# Binder substitutions against a Streptomyces PadR regulator

The target is a PadR family transcriptional regulator from Streptomyces.

Target sequence: MSEVRLTTPSFLVLGIIDKLGEASPYDVKVEAARTVAPFWSMPHAQVYAQCDRLLEAGLLSEVRQPGGRNRRLMSLTEEGAAALRGWLADPSFVPVEARERGILKLWFGASPRVHAPVQIDEHRRTLGEYEGLADEVGELLTRGQREALEFGIRYERMMVDFWQWVESREP

Starting minibinder sequence: MRERSSDAEIERKRREYYEASDAYYEAEKIVEADGTEGNEDRLRRLQYKMHFREMYLEALLRNR

Folding the sequences together gives this model.
Amino acid sequence: MSEVRLTTPSFLVLGIIDKLGEASPYDVKVEAARTVAPFWSMPHAQVYAQCDRLLEAGLLSEVRQPGGRNRRLMSLTEEGAAALRGWLADPSFVPVEARERGILKLWFGASPRVHAPVQIDEHRRTLGEYEGLADEVGELLTRGQREALEFGIRYERMMVDFWQWVESREP
Amino acid sequence: MRERSSDAEIERKRREYYEASDAYYEAEKIVEADGTEGNEDRLRRLQYKMHFREMYLEALLRNR
């Protein structure tokens, strides 16, 4: 039995296919872009590469549809489902690598007066989208979606607060 | 309990999702041809918009 090194992209693919039940690699790409990309974005090539790796490792199985399209439909094997459950149950922590262009610019001496208004405006707009979603259909979201939404709300509020503080500083 | 989602509400939100999705995939083509930071930034904003529209629509469909 060969050892398979799984990473977050691997489990993202497994999780999406588990949600959909049966999916082509294209379906996985589309679903990832519209659902989880705010939390974990990855290149299209990485999605396809992970599908191939998981098939080779026996964590996914594939049925090819007859006809001219030769569509690949994948689903989790028993081993794939067990791997996904193990990952979801694993409380291990890894520090996040934040990609905060605004903070990087501040570090190198960019003007708070130039940057803070734009940052505040953009974060307020995103916060409004999260708050509107919560107000209008929050009761209809799954538990995981509600928890992710709450994260988004708190993140955007903290960013507004931070950039307002930056703006209030003397040049 | 919240009332079931109406067909009219679902259809309106479905249209909003398709508009956001179309805009996202048009921007994706632009990034593939010309991957400037500005084009990447726009793609990310449209991705968020598509995501919000998808979550809303999915919630309504669950409550049919």

Every structure and outcome here comes from computational prediction, not from laboratory measurement.

## Around target His44, Ala37 and Gln145

The first variant, E32D, shortens a glutamate on binder helix 1 that only grazes target His44. The substitution is predicted to be tolerated, with no real change, and the starting design is kept. Asp32 makes no lasting contact with the target, which suggests that the original touch contributes little.

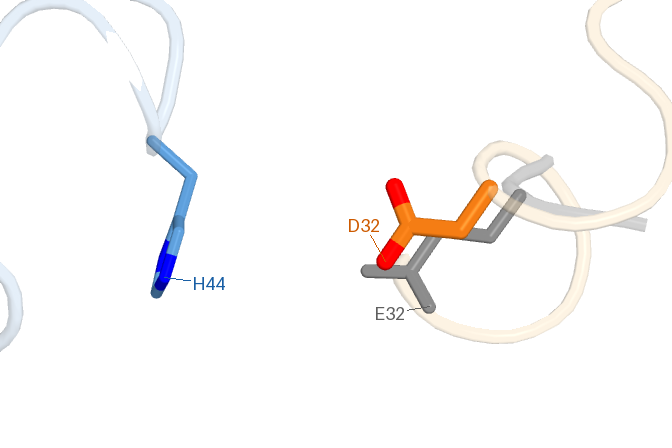
E32D is shown near target His44, with the old side chain in gray, the new one in orange and the target residue in blue. Each close-up shows one of several predicted models, with close polar atoms joined by dashes; the description keeps to bonds found in a majority of the models.

Q47M replaces a glutamine on binder helix 2 that rests against target Ala37. The predicted effect is negative, and Gln47 stays. Met47 touches both Ala37 and Pro38 of the target. Elsewhere, binder Glu54 gains a salt bridge to target Arg34, but binder Arg44 approaches the like-charged target Arg101 and binder Met55 leaves target Leu133. The cost may lie in these surrounding shifts more than in the methionine itself.

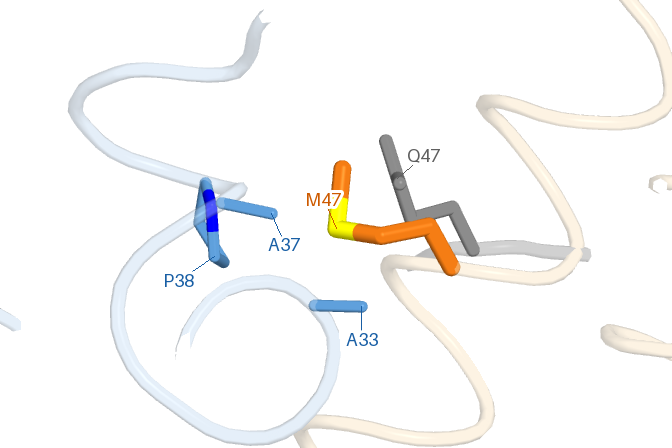
Q47M is shown with target Ala33, Ala37 and Pro38.

Binder Arg62 hydrogen-bonds to target Gln145 and to the backbone of target Leu140, and R62K exchanges it for another positive residue. This is predicted to be severely damaging and is not kept. The variant cannot be placed reliably on the target, so its contacts are unknown. Charge alone is probably insufficient, since lysine's single amine cannot reproduce the spread of hydrogen-bond donors on arginine.

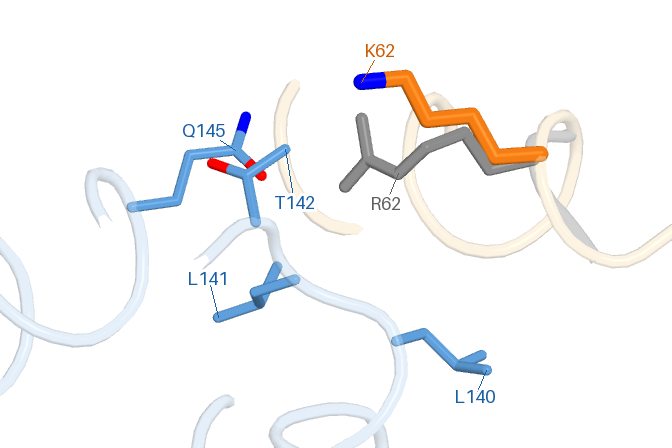
R62K is shown with target Leu140, Leu141, Thr142 and Gln145.

Q47W puts tryptophan where binder Gln47 meets target Ala37. The variant underperforms the starting design by a wide margin in silico and is dropped. No dependable arrangement of the complex emerges. One possible explanation is that the rigid double ring is too bulky for this site.

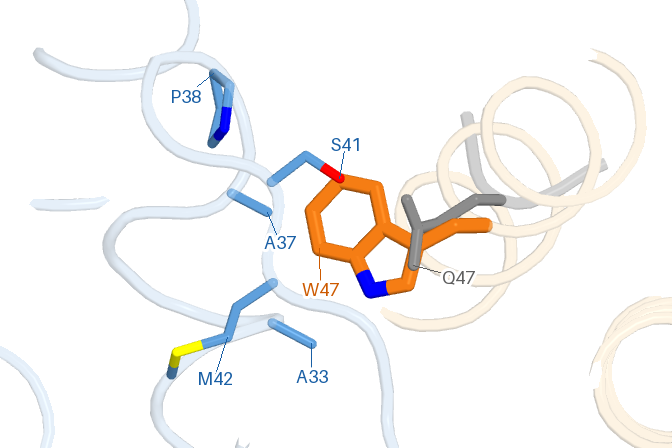
Q47W is shown with target Ala33, Ala37, Pro38, Ser41 and Met42.

## Beside target Val30 and along the Glu129 helix

Y25F removes the hydroxyl from a tyrosine on binder helix 1 that lightly brushes target Val30 and Ala33. The substitution is predicted to be advantageous, and this variant becomes the best design so far. Phe25 settles against target Val30. A likely reason is that a wholly nonpolar ring can lie against valine without taking a hydroxyl away from water.

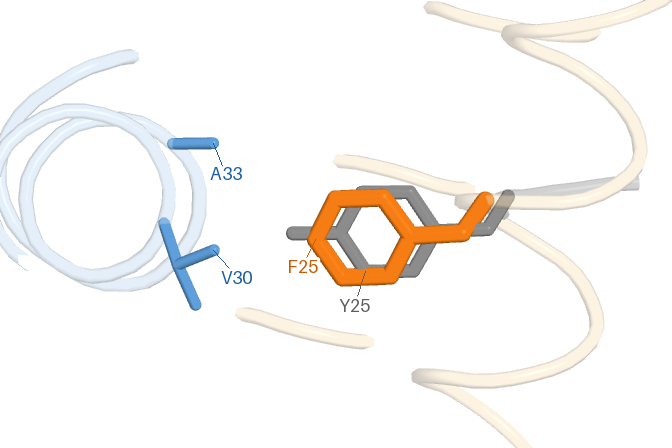
Y25F is shown with target Val30 and Ala33.

With Phe25 in place, R53N swaps binder Arg53, which forms a salt bridge with target Glu129, for a short, neutral amide. It is predicted to destabilize the complex and is not adopted. Asn53 has no persistent partner on the target. Around target Arg34, binder Glu54 gains a salt bridge while binder Tyr17 loses its packing. The simplest reading is that asparagine lacks both the reach and the charge to pair with target Glu129.

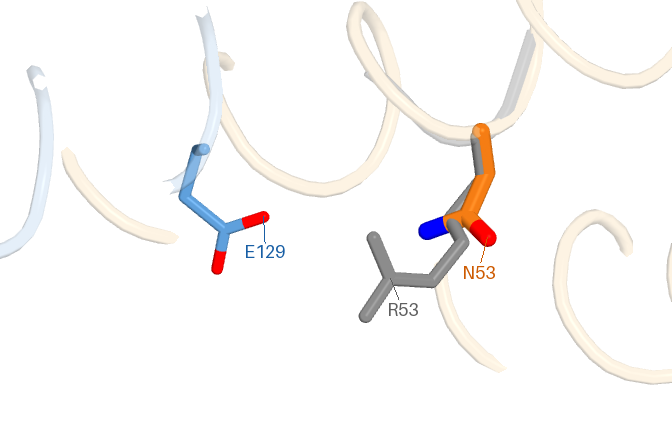
R53N is shown with target Glu129.

R53E reverses the charge of the same binder arginine, the partner of target Glu129. The predicted effect is strongly negative, so Arg53 remains. Glu53 does not engage the target, and despite some new contacts elsewhere, binder Tyr17 and Met55 lose their packing against target Arg34 and Leu141, respectively. An acid facing target Glu129 probably adds repulsion to the loss of the bridge, which would explain why it fares worse than asparagine.

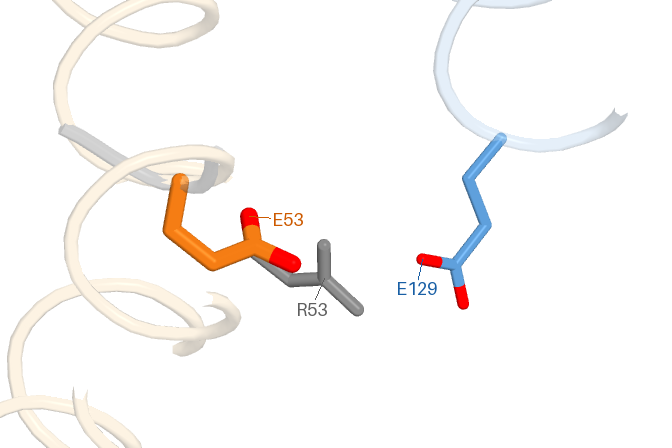
R53E is shown with target Glu129.

The ring of binder Phe52 lies against target Glu129 and Tyr130, and F52M replaces it with a flexible nonpolar chain. In silico, the variant underperforms the best design so far and is set aside. Met52 keeps both contacts and adds target Leu133. However, binder Tyr48 moves from target Pro38 to target Tyr130, and binder Arg53 loses its bridge to target Glu129. The phenyl ring may help hold its neighbors in position.

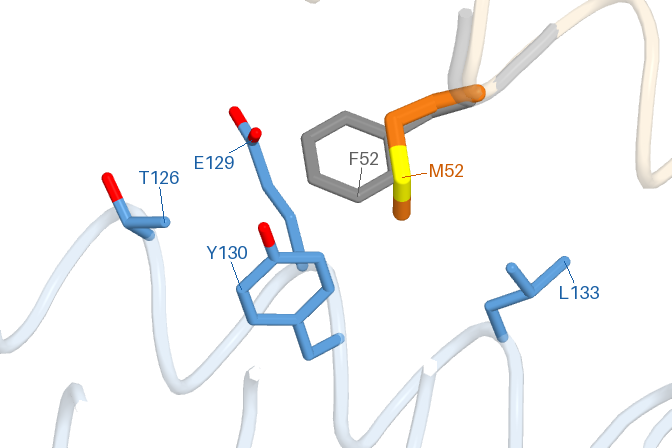
F52M is shown with target Thr126, Glu129, Tyr130 and Leu133.

A59I enlarges a binder alanine that sits against target Val137 and Leu140. This is predicted to destabilize the complex greatly, and Ala59 is retained. Ile59 touches the same residues and also target Leu141, which binder Met55 no longer contacts. The branched side chain probably crowds a place where the two proteins approach closely, so touching more nonpolar residues need not mean a better fit.

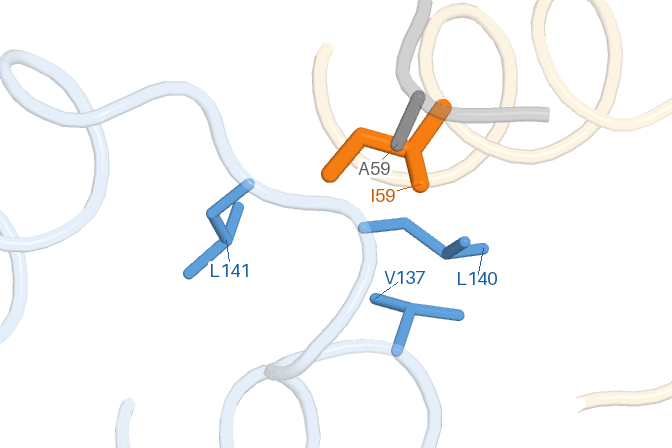
A59I is shown with target Val137, Leu140 and Leu141.

## Between target Arg34 and Glu129

Binder His51 hydrogen-bonds to the backbone of target Arg34 and Thr35 and leans on target Thr35 and Pro38. H51T offers a smaller polar side chain in its place. The substitution is predicted to be highly damaging and is discarded. Thr51 touches all three target residues but keeps only the hydrogen bond to Arg34. Binder Arg44 also loses a hydrogen bond to the backbone of target Ala37. Threonine seems unable to span the backbone groups that the histidine ring reaches.

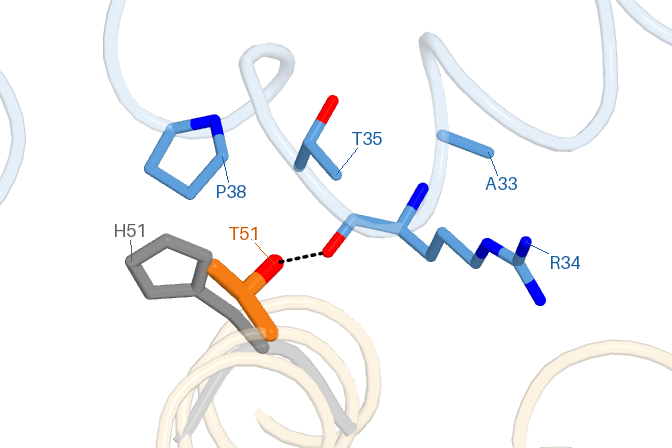
H51T is shown with target Ala33, Arg34, Thr35 and Pro38.

M50E introduces an acid where binder Met50 lies across target Ala33 and Arg34. The predicted effect is large and negative, and Met50 stays. The modelled placement is too uncertain to read contacts from. Although glutamate could in principle pair with arginine, this site probably needs nonpolar packing against the alanine and the arginine's carbon chain, where burying a charge would be costly.

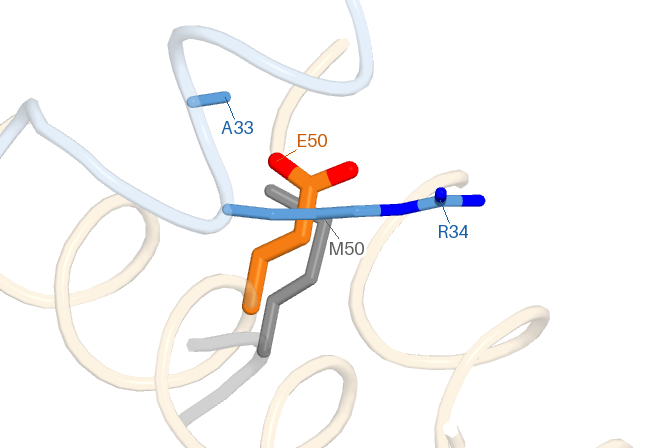
M50E is shown with target Ala33 and Arg34.

F52H substitutes a smaller, polar ring for the binder phenylalanine that covers target Glu129 and Tyr130. It is predicted to be damaging and is not carried forward. His52 hydrogen-bonds to the backbone of target Glu129 and contacts that residue and target Leu133, but leaves target Tyr130. As with methionine, the salt bridge from binder Arg53 disappears. The new hydrogen bond apparently does not repay these losses.

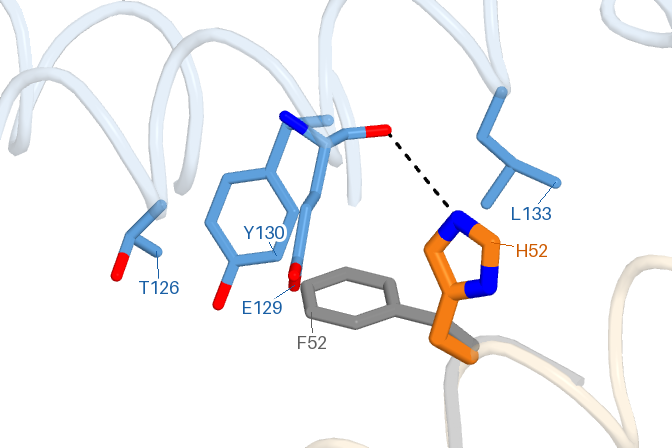
F52H is shown with target Thr126, Glu129, Tyr130 and Leu133.

Binder Glu54 rests on target Arg34, close to the like charge of target Glu31, and E54Y makes it a neutral aromatic residue. The substitution is predicted to stabilize the complex, and it joins Y25F in the best design so far. Tyr54 hydrogen-bonds to target Arg34 and lies against both Arg34 and Thr35. Binder Gln47 gains a hydrogen bond to the backbone of target Ala33 and a contact with target Pro38, while binder Met55 loses target Leu141. The ring's broader packing and its hydrogen bond plausibly explain the gain. Relief of repulsion is a less certain cause, because binder Glu58 now sits near target Glu31.

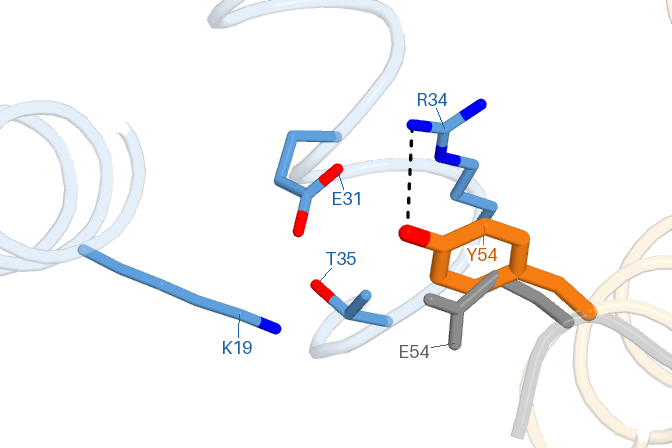
E54Y is shown with target Lys19, Glu31, Arg34 and Thr35.

## Binder helix 1 and the middle of helix 2

Y18E places an acid on binder helix 1, at a tyrosine with no regular target contact. The predicted effect is neutral, and the best design so far is unchanged. Glu18 also stays clear of the target, which probably explains why such a large change in chemistry matters so little.

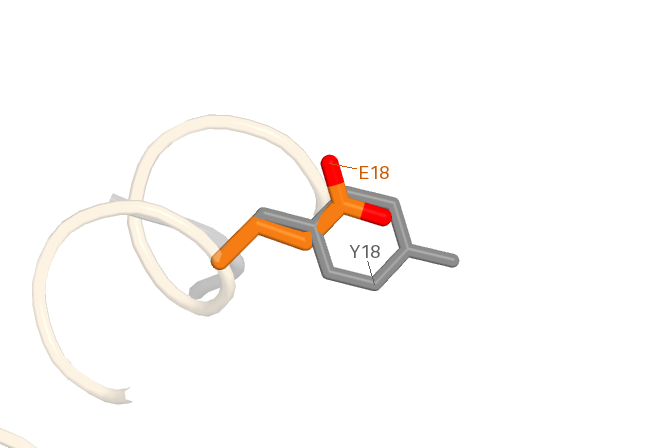
Y18E is shown with no target residue close enough to be drawn.

Q47M is now made in the design carrying Phe25 and Tyr54, where binder Gln47 hydrogen-bonds to the backbone of target Ala33 and touches target Ala37 and Pro38. Here it is predicted to be tolerated, but it brings no gain and is not kept. Met47 preserves the packing without the hydrogen bond, and binder Tyr48 loses contact with target Thr126. The earlier shifts at binder Arg44 and Met55 do not recur, suggesting that methionine's effect depends on the rest of the design.

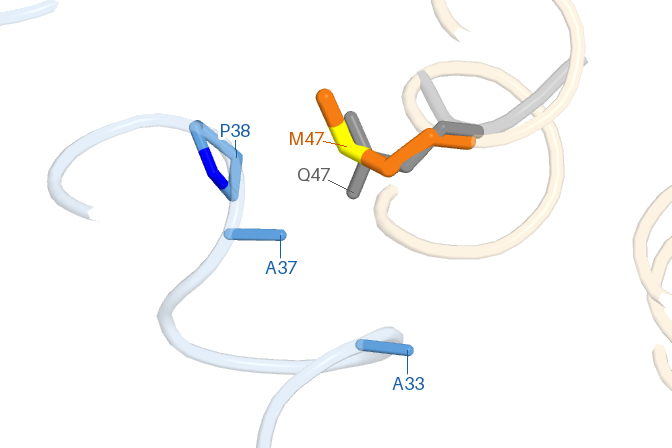
Q47M is shown beside target Ala33, Ala37 and Pro38.

F52Y adds a hydroxyl to the binder ring that meets target Glu129 and Tyr130. This variant underperforms in silico, so Phe52 is retained. Tyr52 contacts target Glu129 and Leu133 but not Tyr130. Binder Tyr48 leaves target Thr126, and the salt bridge from binder Arg53 is lost again. All three replacements at position 52 pick up target Leu133 and lose that bridge, which suggests that phenylalanine's particular fit supports the neighboring charge pair.

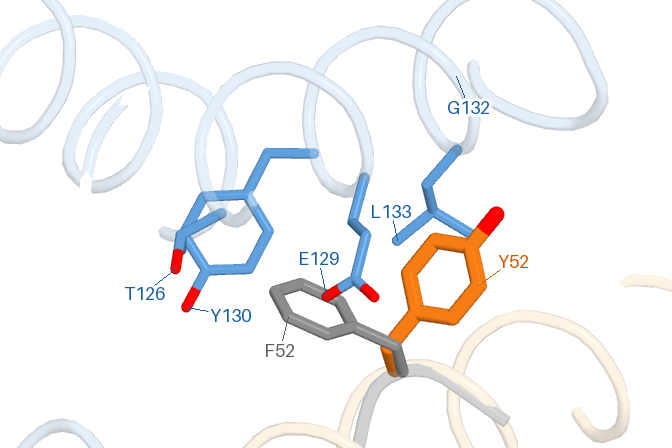
F52Y is shown with target Thr126, Glu129, Tyr130, Gly132 and Leu133.

## The interface as a whole

The best design overall carries Y25F and E54Y, and it far outperforms the starting design in silico.

Final sequence: MRERSSDAEIERKRREYYEASDAYFEAEKIVEADGTEGNEDRLRRLQYKMHFRYMYLEALLRNR

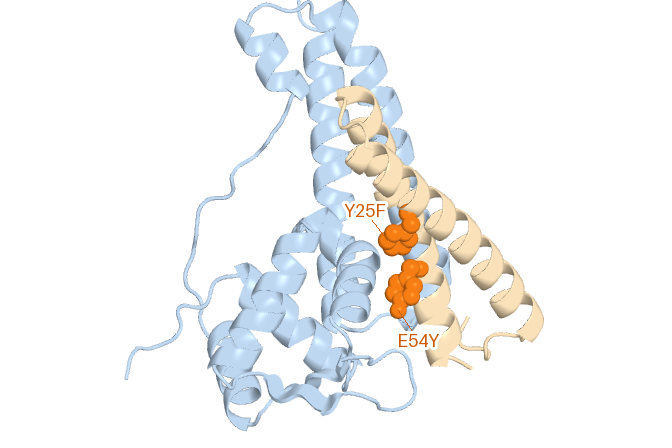
The final complex is shown with the target in pale blue, the binder in pale orange and the side chains changed by Y25F and E54Y as orange spheres.

The predictions favor a binder whose second helix engages two stretches of the target. Against target Val30 to Pro38, they favor a nonpolar Met50, a His51 that reaches the target backbone, and a Tyr54 that both packs and hydrogen-bonds at target Arg34. From helix 1, the nonpolar ring of Phe25 covers target Val30.

Against target Glu129 to Gln145, the preferred binder residues are a plain phenyl ring at 52, a long, positive Arg53 for the salt bridge, a small Ala59 where the proteins come close, and Arg62 for its hydrogen bonds.

On the binder, the predictions argue against acids at 50 and 53, tryptophan at 47, branched bulk at 59 and a shorter side chain at 51. Even conservative exchanges such as R62K and F52Y carry a predicted cost. Glutamine is the safer choice at 47, where methionine is at best neutral, while positions 18 and 32 accept the substitutions tried without benefit.